Swapping residues in a nanobody that sits on a bacterial ABM domain

The target is an ABM domain-containing protein from bacteria, and the stretch used here may be only one domain of it. ABM domains are small folds named after the antibiotic biosynthesis monooxygenases. Everything below about binding is a computed prediction, structures and outcomes alike; nothing was measured in a laboratory.

Target sequence: MILVTGSAIARQDSIDEVRRLSLEHVQRSRAEPGCISHAVHVDCENPLKFVFIEQWADRAALLAHFAVPASRGFARALQALVSEPTTLEVYDAARMTGL

The binder is a nanobody of 120 residues, numbered straight along the chain rather than by an antibody scheme.

Starting nanobody: QVQLQESGGGSVQAGGSLRLSCVASGSNFSIIFMDWYRQAPGKQRELVAGIVGTTFTAYGDFVKGRFTISRDNAKNTVYLQMDSLKPEDTAVYYCAAEVIDGRGLSEIYWGHGTQVTVSS

Predicted starting complex, target first:
Amino acid sequence: MILVTGSAIARQDSIDEVRRLSLEHVQRSRAEPGCISHAVHVDCENPLKFVFIEQWADRAALLAHFAVPASRGFARALQALVSEPTTLEVYDAARMTGL
Amino acid sequence: QVQLQESGGGSVQAGGSLRLSCVASGSNFSIIFMDWYRQAPGKQRELVAGIVGTTFTAYGDFVKGRFTISRDNAKNTVYLQMDSLKPEDTAVYYCAAEVIDGRGLSEIYWGHGTQVTVSS
């Protein structure tokens, strides 16, 4: 299972557009093969910060997601709307058992 | 910092072939995707081909099977094989890459471009 975390810090004048694009992106992504979950959140301590948390079945599903034209368009559009570089972290992860 | 360097452009006759290369260099980075764009004088920059990993490819509609993108991850290099070239393929070809650095920061980098000229 692949865990992905990401963040985007919107400019104050871009908050509504970042929210709109982010919701379209995560909602579309949930229908993609191998998407276990994809959600966007606002940081309680920074209302400009959007946090993405994603789970993908395997590396192939994640790479296919990166190749989707609408997902690539979203990444490019965000670059014009943020006040600093976005973040993206990718982990090969497993749900722990026996805790 | 990441730098992208294109090479392999030049002049050919219609029906000819060229192979473009783009090498990504720098320290402590991972490449998410690499793309080729082109821009002819007076026109907007348009996607030619893109690759994610080694197997997920996309092409602009005008390519119609004439171009092939491939990637050598060991060399951080992407290739564009261009066959059956037409005069309308004349443009500056740019490499672009989305990159993650060791701090988890994501940015899109562009190369300086390489000229492709196809004469009739």

The nanobody's site on the target is mostly helical. Leu63, Ala64, Phe66 and Ala67 form a greasy patch, Arg72 and Arg76 bring positive charge, and Gln79 lies further along. Beside them run Thr86, in a loop, and Leu88, in a strand. In the starting model, the binder's CDR1 places Ile32 against Phe66 and Leu88, Phe33 against Arg72, and Asp35 in a salt bridge with Arg72. From CDR2, Val52 and Phe56 cover the greasy patch. In CDR3, Ile100 meets Leu88, Ile108 meets Arg76 and Gln79, and Gly104 and Ser106 form backbone hydrogen bonds with Leu88 and Thr86. Each candidate below changes the best design so far, which at first is this one.

What happens if two contact residues become small or polar, with D35S + F56Q? Asp35 holds the salt bridge to the target's Arg72, and Phe56 rests on Leu63, Ala64 and Ala67. The pair is expected to hurt binding, so neither swap is kept. The model finds no dependable placement for this candidate, so its new contacts can't be read. A likely reason is that serine has no charge to offer Arg72 and glutamine is a poor match for a greasy patch, though the two effects can't be separated.

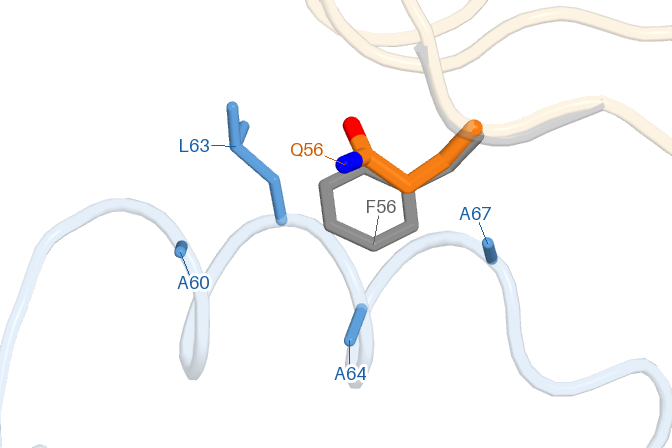
F56Q laid onto the earlier design's pose, near the target's Ala60, Leu63, Ala64 and Ala67, with the old side chain in gray, the new one in orange and the target in blue. Each close-up shows one of several predicted models, with close polar atoms joined by dashes; the discussion ignores those that don't recur across predictions.

Can F33L + V52P do the same jobs with different nonpolar side chains? Phe33 lies against the target's Arg72, while Val52 touches Leu63, Phe66 and Ala67. The modelled interaction gets weaker, and the best design so far stays as it was. Again no reliable placement emerges. Proline is rigid and may not suit the CDR2 loop, and leucine lacks the aromatic ring that sat by Arg72; either could contribute.

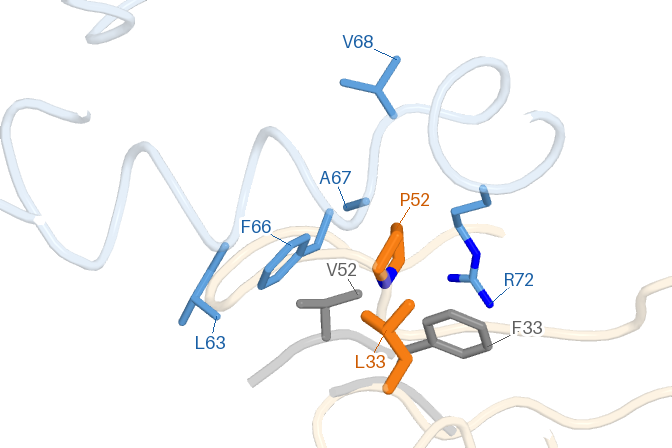
F33L and V52P laid onto the earlier design's pose, near the target's Leu63, Phe66, Ala67, Val68 and Arg72.

Does Asp35 need its charge, or only its shape? The candidate D35N + G50R tests a close match in size, but also puts an arginine at Gly50, which only grazes the target's Arg72. Asp35 is the residue in the salt bridge with that same arginine. This candidate is predicted to bind less well and is set aside. Its placement is uncertain too. Charge offers a plausible reason: a negative group is lost and a positive one added close to a positive target residue.

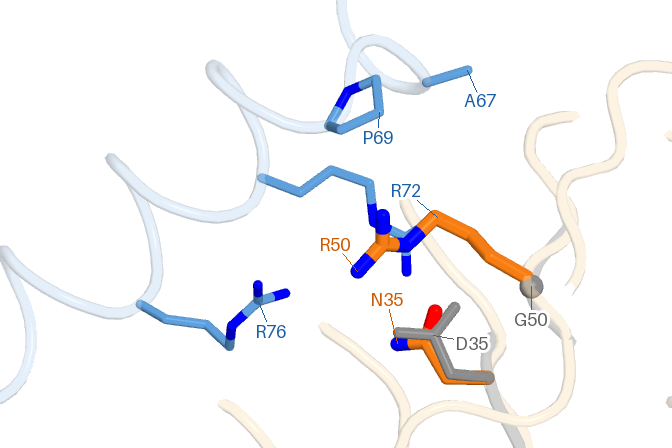
D35N and G50R laid onto the earlier design's pose, near the target's Ala67, Pro69, Arg72 and Arg76.

What about a larger ring and a new acid, F33W + G53E? Phe33 touches the target's Arg72, and Gly53 has no lasting contact with the target. Here the swaps are expected to help, and both are carried forward. Trp33 keeps the contact with Arg72, while Glu53 forms a salt bridge with the target's Arg59 and also touches Leu63. The new pairing of opposite charges is a likely contributor, but the swaps came together, so the gain can't be assigned to one.

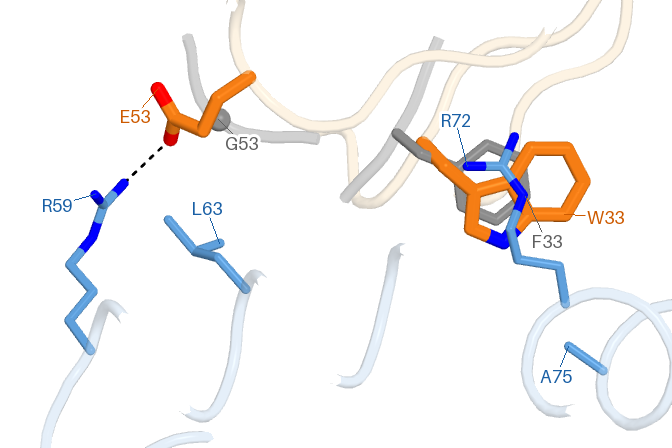
F33W and G53E, with the target's Arg59, Leu63, Arg72 and Ala75.

Could the interface take more grease, through D35L + F56V? Asp35 now touches the target's Arg72 as well as forming the salt bridge, and Phe56 still covers Leu63, Ala64 and Ala67. The prediction is a large loss, and both swaps are dropped. The model can't settle where the changed binder sits. Leucine can't pair with arginine's charge, and valine is much smaller than phenylalanine, so both changes plausibly cost something.

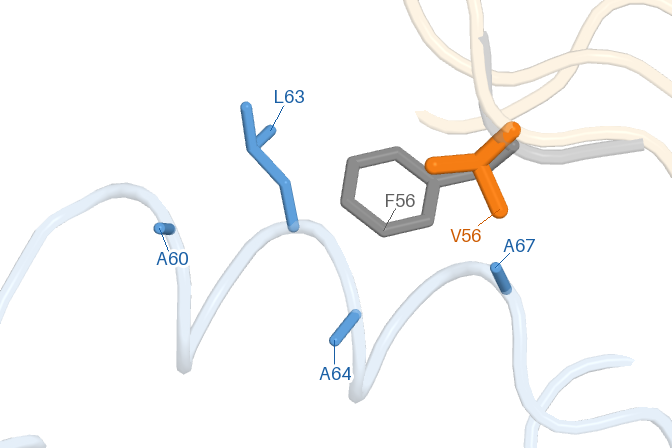
F56V laid onto the earlier design's pose, near the target's Ala60, Leu63, Ala64 and Ala67.

Does the acid at position 98 matter? E98L changes a CDR3 residue that makes only slight contact with the target's Ala75. On its own, this swap is expected to help, and it joins the best design so far. Yet Leu98 touches Ala75 just as lightly as Glu98 did, so the contacts don't explain the gain.

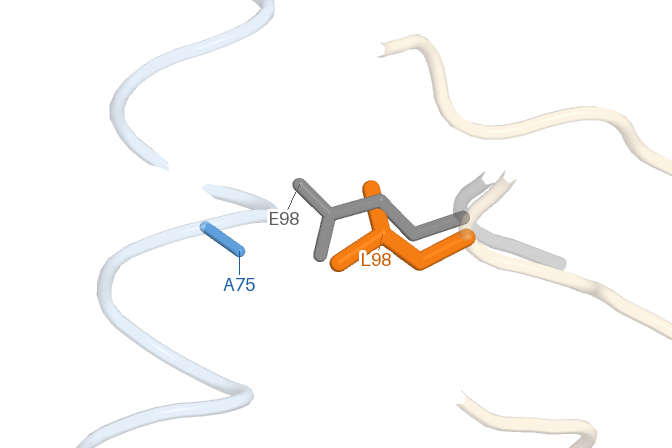
E98L beside the target's Ala75.

Is Ile32 there for its greasiness? I32T, another single swap, puts a smaller, more polar side chain where the CDR1 isoleucine meets the target's Phe66. The modelled interaction gets weaker, so isoleucine stays. Thr32 still touches Phe66, which suggests that the quality of the contact matters: threonine offers less nonpolar surface to an aromatic neighbor.

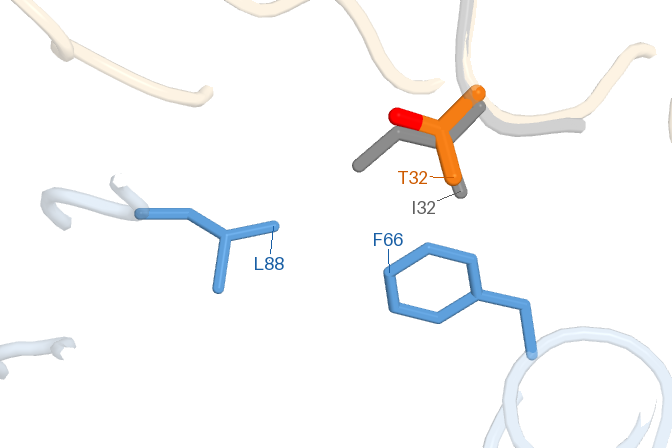
I32T, with the target's Phe66 and Leu88.

How does the end of CDR3 respond to E107Y + I108T? Glu107 lightly meets the target's Gln79 and Pro85. Ile108 touches Ala75, Arg76 and Gln79, and its backbone hydrogen bonds to Gln79. The candidate is predicted to be much weaker and is not kept. Tyr107 gains a fuller contact with Pro85, but Thr108 is left with only a light touch on Gln79, and neighboring Ser106 loses a backbone hydrogen bond to Thr86. The smaller, more polar threonine probably can't cover what isoleucine did, although the tyrosine may share the blame.

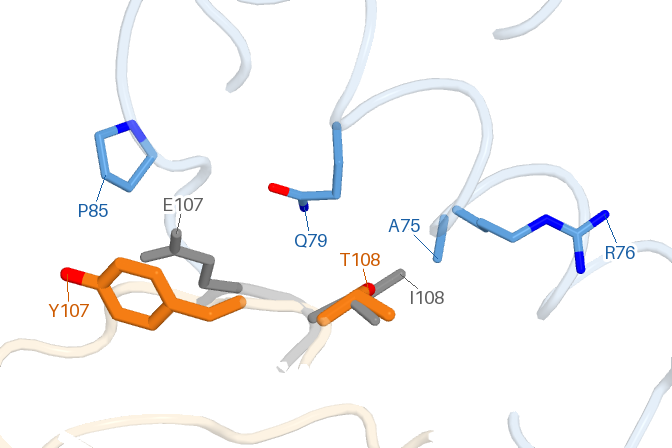
E107Y and I108T, with the target's Ala75, Arg76, Gln79 and Pro85.

Are gentler changes easier to absorb, as in V52L + E107D? Val52 sits on the target's Leu63, Phe66 and Ala67, and Glu107 has its light contacts with Gln79 and Pro85. Even so, binding is expected to suffer badly, and neither swap goes forward. Leu52 keeps Leu63 and Phe66 but loses Ala67, while Asp107 gains a hydrogen bond to Gln79. These modest changes in contact don't account for so large a drop.

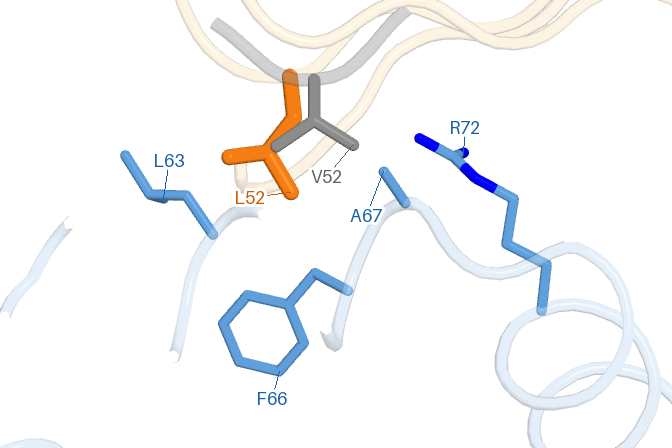
V52L, with the target's Leu63, Phe66, Ala67 and Arg72.

What if three positions turn nonpolar at once, with E53M + L105P + S106L? Glu53 holds the salt bridge to the target's Arg59 and touches Leu63. Leu105 skims Pro85, Thr86 and Thr87, and Ser106 hydrogen bonds to Thr86 through both its backbone and its side chain. The modelled interaction becomes far weaker, and the best design so far is unchanged. No trustworthy placement is found. The candidate gives up a charged partner for Arg59 and a polar one for Thr86, which is a reasonable explanation, but no single swap can be singled out.

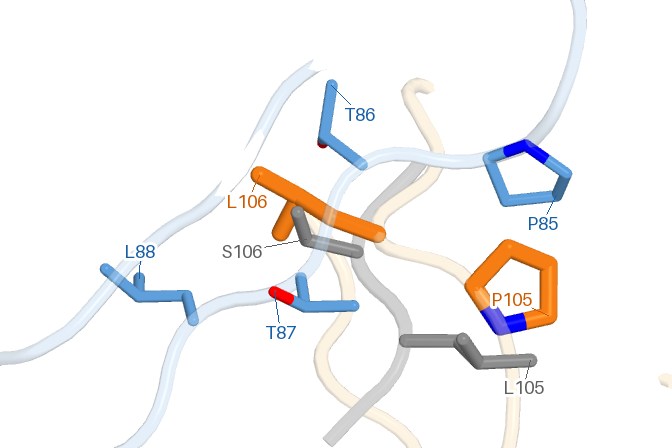
L105P and S106L laid onto the earlier design's pose, near the target's Pro85, Thr86, Thr87 and Leu88.

Would longer side chains reach more of the target, as in G50L + S106R? Gly50 only just meets the target's Arg72, and Ser106 has its set of hydrogen bonds with Thr86. The candidate is expected to hurt binding severely, and it is discarded. On paper it gains contacts: Leu50 presses on Arg72, and Arg106 still hydrogen bonds to Thr86 while reaching Thr87 and Leu88. Elsewhere, though, Tyr37 loses Arg76 and Ile108 loses Ala75. Perhaps the added bulk disturbs the fit around it.

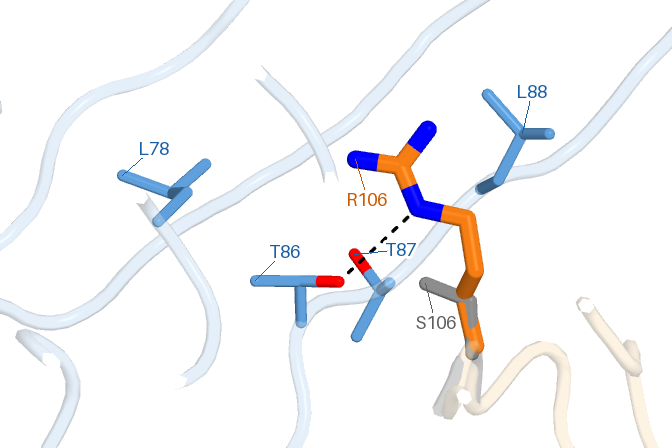
S106R, with the target's Leu78, Thr86, Thr87 and Leu88.

Can Glu53 be shortened and Gly104 given a methyl group, with E53D + G104A? Glu53 pairs with the target's Arg59 and touches Leu63, and Gly104 shares a backbone hydrogen bond with Leu88. The prediction barely moves, and the swaps are not adopted. Asp53 keeps both contacts, as expected from an equal charge. Ala104 keeps its backbone bond and adds a contact with the target's Glu89, while Tyr37 loses Arg76 and Ile108 loses Ala75.

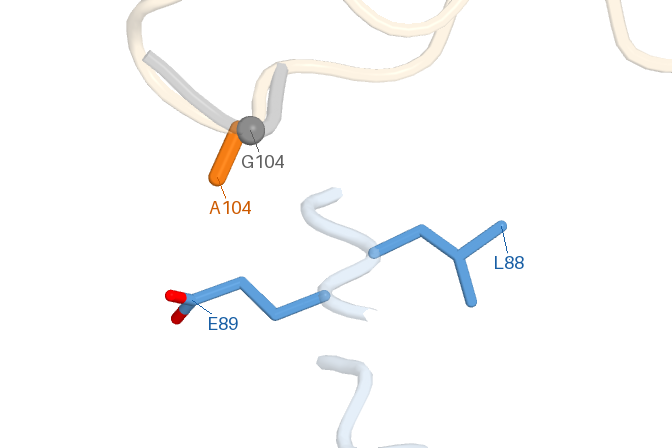
G104A, with the target's Leu88 and Glu89.

What does G50H + I51L + S106T do? Gly50 and Ile51 each make slight contact with the target's Arg72, and Ser106 hydrogen bonds to Thr86. This candidate is predicted to fall well short of the best design so far, so none of its swaps is retained. His50 gains a hydrogen bond and fuller contact with Arg72, and Thr106 keeps hydrogen bonds to Thr86 while adding Leu88. Leu51 loses its touch on Arg72. The visible gains don't fit the result; crowding from histidine in glycine's place is one possibility.

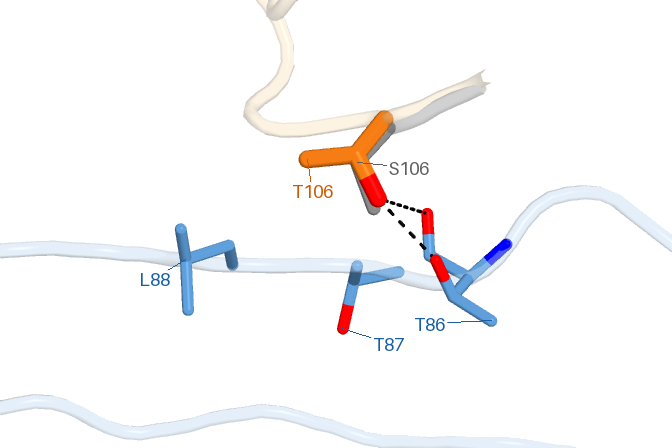
S106T, with the target's Thr86, Thr87 and Leu88.

Is Gly50 itself worth keeping? G50V asks this alone, adding a compact nonpolar side chain where glycine just grazes the target's Arg72. The swap is expected to hurt, and glycine stays. Val50 makes more contact with Arg72, not less. The likely reason is space: any side chain here takes up room that glycine leaves free.

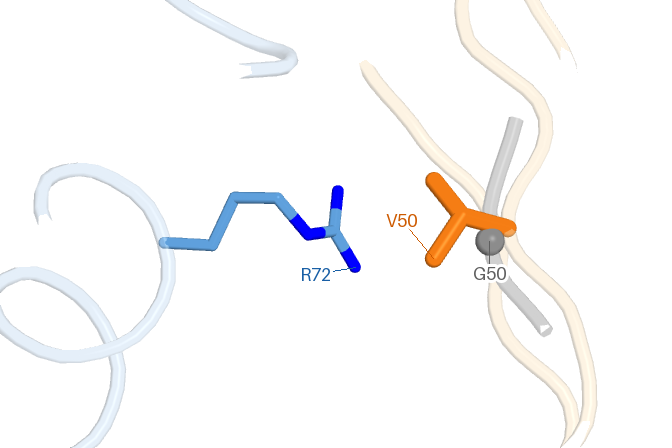
G50V beside the target's Arg72.

Can a still larger ring fill the greasy patch, with F56W + R103Q? Phe56 covers the target's Leu63, Ala64 and Ala67, and Arg103 makes a passing contact with Glu89. The two designs come out about level, so the best design so far remains in place. Trp56 keeps all three of phenylalanine's contacts and adds Ala60, while Gln103 no longer holds any lasting contact. Tryptophan is also large and aromatic, which may be why it is tolerated.

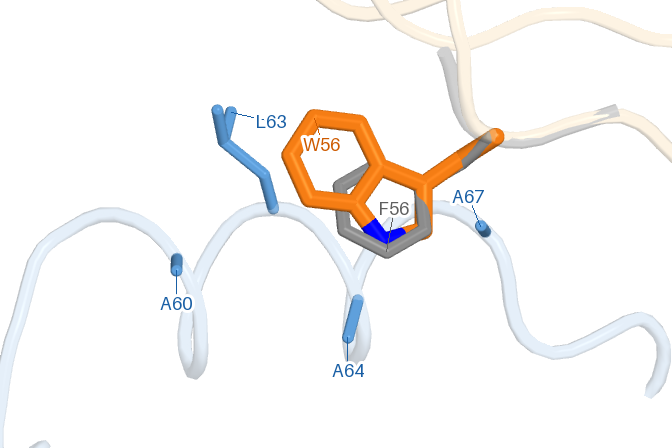
F56W, with the target's Ala60, Leu63, Ala64 and Ala67.

What follows from M34E + A58S + L98E, the last of which restores the starting residue? Met34 skims the target's Arg72, Ala58 has no lasting contact, and Leu98 lightly meets Ala75. The modelled interaction gets stronger, and all three swaps are carried forward. Ser58 now hydrogen bonds to Arg72, and Trp33 gains contact with Arg76. Glu34 makes no steady contact, and Glu98 touches Ala75 as lightly as before. A polar partner for Arg72 may well help, but the swaps weren't tested apart.

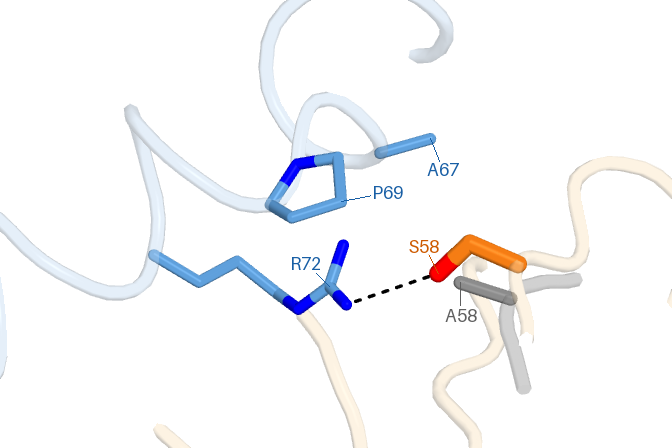
A58S, with the target's Ala67, Pro69 and Arg72.

Could a big aromatic replace the acid in CDR1, as in D35W + E107V? Asp35 now forms salt bridges with both Arg72 and Arg76 of the target, and Glu107 rests on Pro85. Binding is expected to be hurt badly, and the candidate is rejected. The binder shifts to a different pose, in which Trp35 only grazes the target's Arg59 and Val107 has no stable contact. Losing the negative charge that faced two arginines is a likely cause, though the valine can't be cleared.

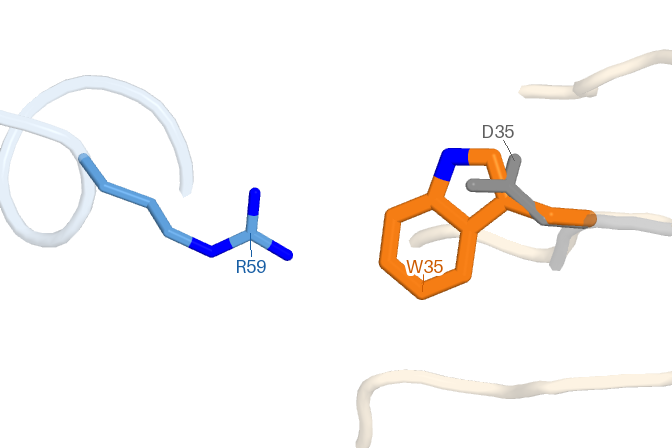
D35W beside the target's Arg59, with the old binder laid onto the new pose.

And if position 35 stays small and polar while position 106 turns aromatic, with D35T + S106F? Asp35 has its two salt bridges, and Ser106 its hydrogen bonds with the target's Thr86. The prediction is much weaker binding, and both swaps are left out. The pose changes here too. Phe106 lands on the target's Leu63, Ala64 and Ala67, and Thr35 holds nothing steadily. Threonine, like the other replacements tried at position 35, carries no negative charge, which fits the loss without proving its cause.

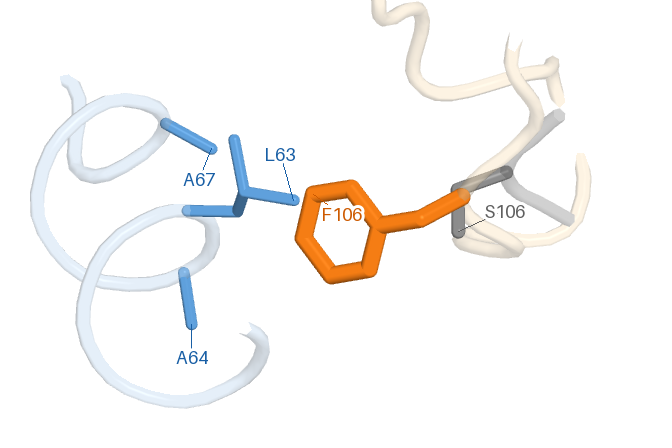
S106F, with the target's Leu63, Ala64 and Ala67 and the old binder laid onto the new pose.

What does a light trim and a light addition in CDR3 do, with I100V + S106T? Ile100 touches the target's Leu88, and Ser106 hydrogen bonds to Thr86. Together the swaps are expected to help, and both are kept. Val100 now makes only slight contact with Leu88, but Thr106 reaches Leu88 while still hydrogen bonding to Thr86 through backbone and side chain. Leu105 also gains contact with Pro85. Threonine's extra methyl group is a plausible source of the gain, since it adds nonpolar surface without giving up the hydroxyl.

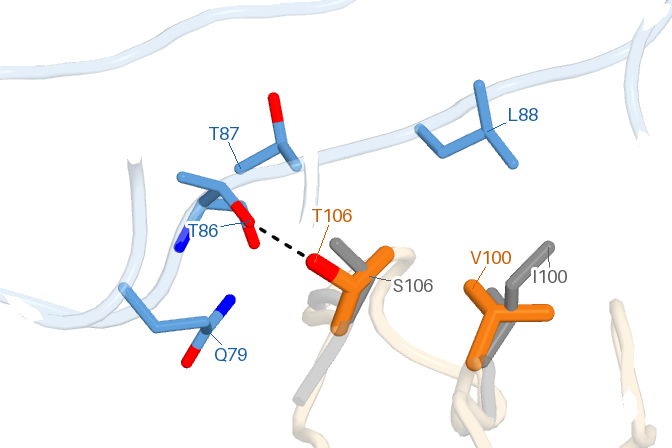
I100V and S106T, with the target's Gln79, Thr86, Thr87 and Leu88.

That last candidate is the overall best, and its predicted binding is far stronger than that of the starting design. It differs from the start by F33W, M34E, G53E, A58S, I100V and S106T; position 98 is back to glutamate. The model is confident about how it sits on the target.

Final nanobody: QVQLQESGGGSVQAGGSLRLSCVASGSNFSIIWEDWYRQAPGKQRELVAGIVETTFTSYGDFVKGRFTISRDNAKNTVYLQMDSLKPEDTAVYYCAAEVVDGRGLTEIYWGHGTQVTVSS

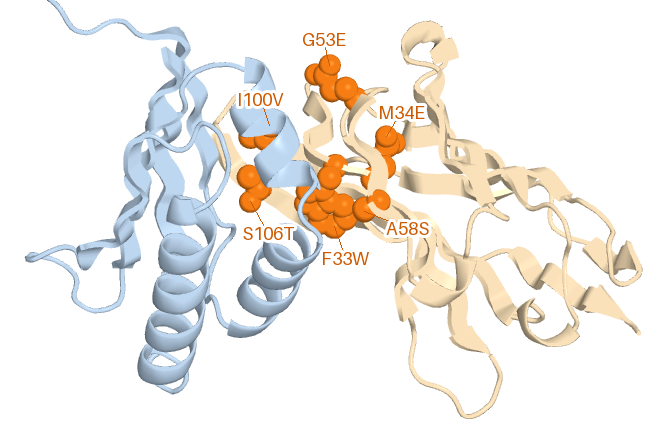
The whole final complex, with the target in pale blue, the binder in pale orange and the side chains that differ from the start as orange spheres.

What does this target want from a binder? The predictions favor matching its arginines first. Binder position 35 faces Arg72 and Arg76, and every candidate that replaced its aspartate came out weaker, whether the newcomer was polar, greasy or aromatic. Each had a companion swap, so the case is strong but not isolated. At position 53, an acid suits Arg59: glutamate arrived in an improved candidate, and aspartate kept the same contacts with no clear change in the prediction. Serine at position 58 adds a hydrogen bond to Arg72, again as part of a group.

The greasy patch favors nonpolar side chains of the right size. Position 56 seems to want a large aromatic, with phenylalanine and tryptophan about equal, while glutamine and valine appeared in weaker candidates. Valine at position 52 and isoleucine at position 108 look best left alone, though their replacements were never tested singly. Isoleucine at position 32 has firmer support, because threonine alone was predicted to hurt. An aromatic at position 33 suits Arg72, and tryptophan was part of a gain.

Along the strand edge, position 106 favors a small side chain with a hydroxyl. Leucine, arginine and phenylalanine all came in much weaker candidates. Threonine appeared in one weak candidate and in the final design, so its value may depend on its neighbors.

The clearest thing to avoid is a side chain at position 50. Valine alone was expected to hurt, and arginine, leucine and histidine all appeared in weaker candidates, even where they gained contact with Arg72. More contact is not always better. Position 98 gives no firm lesson, since leucine and glutamate each arrived in an improved design.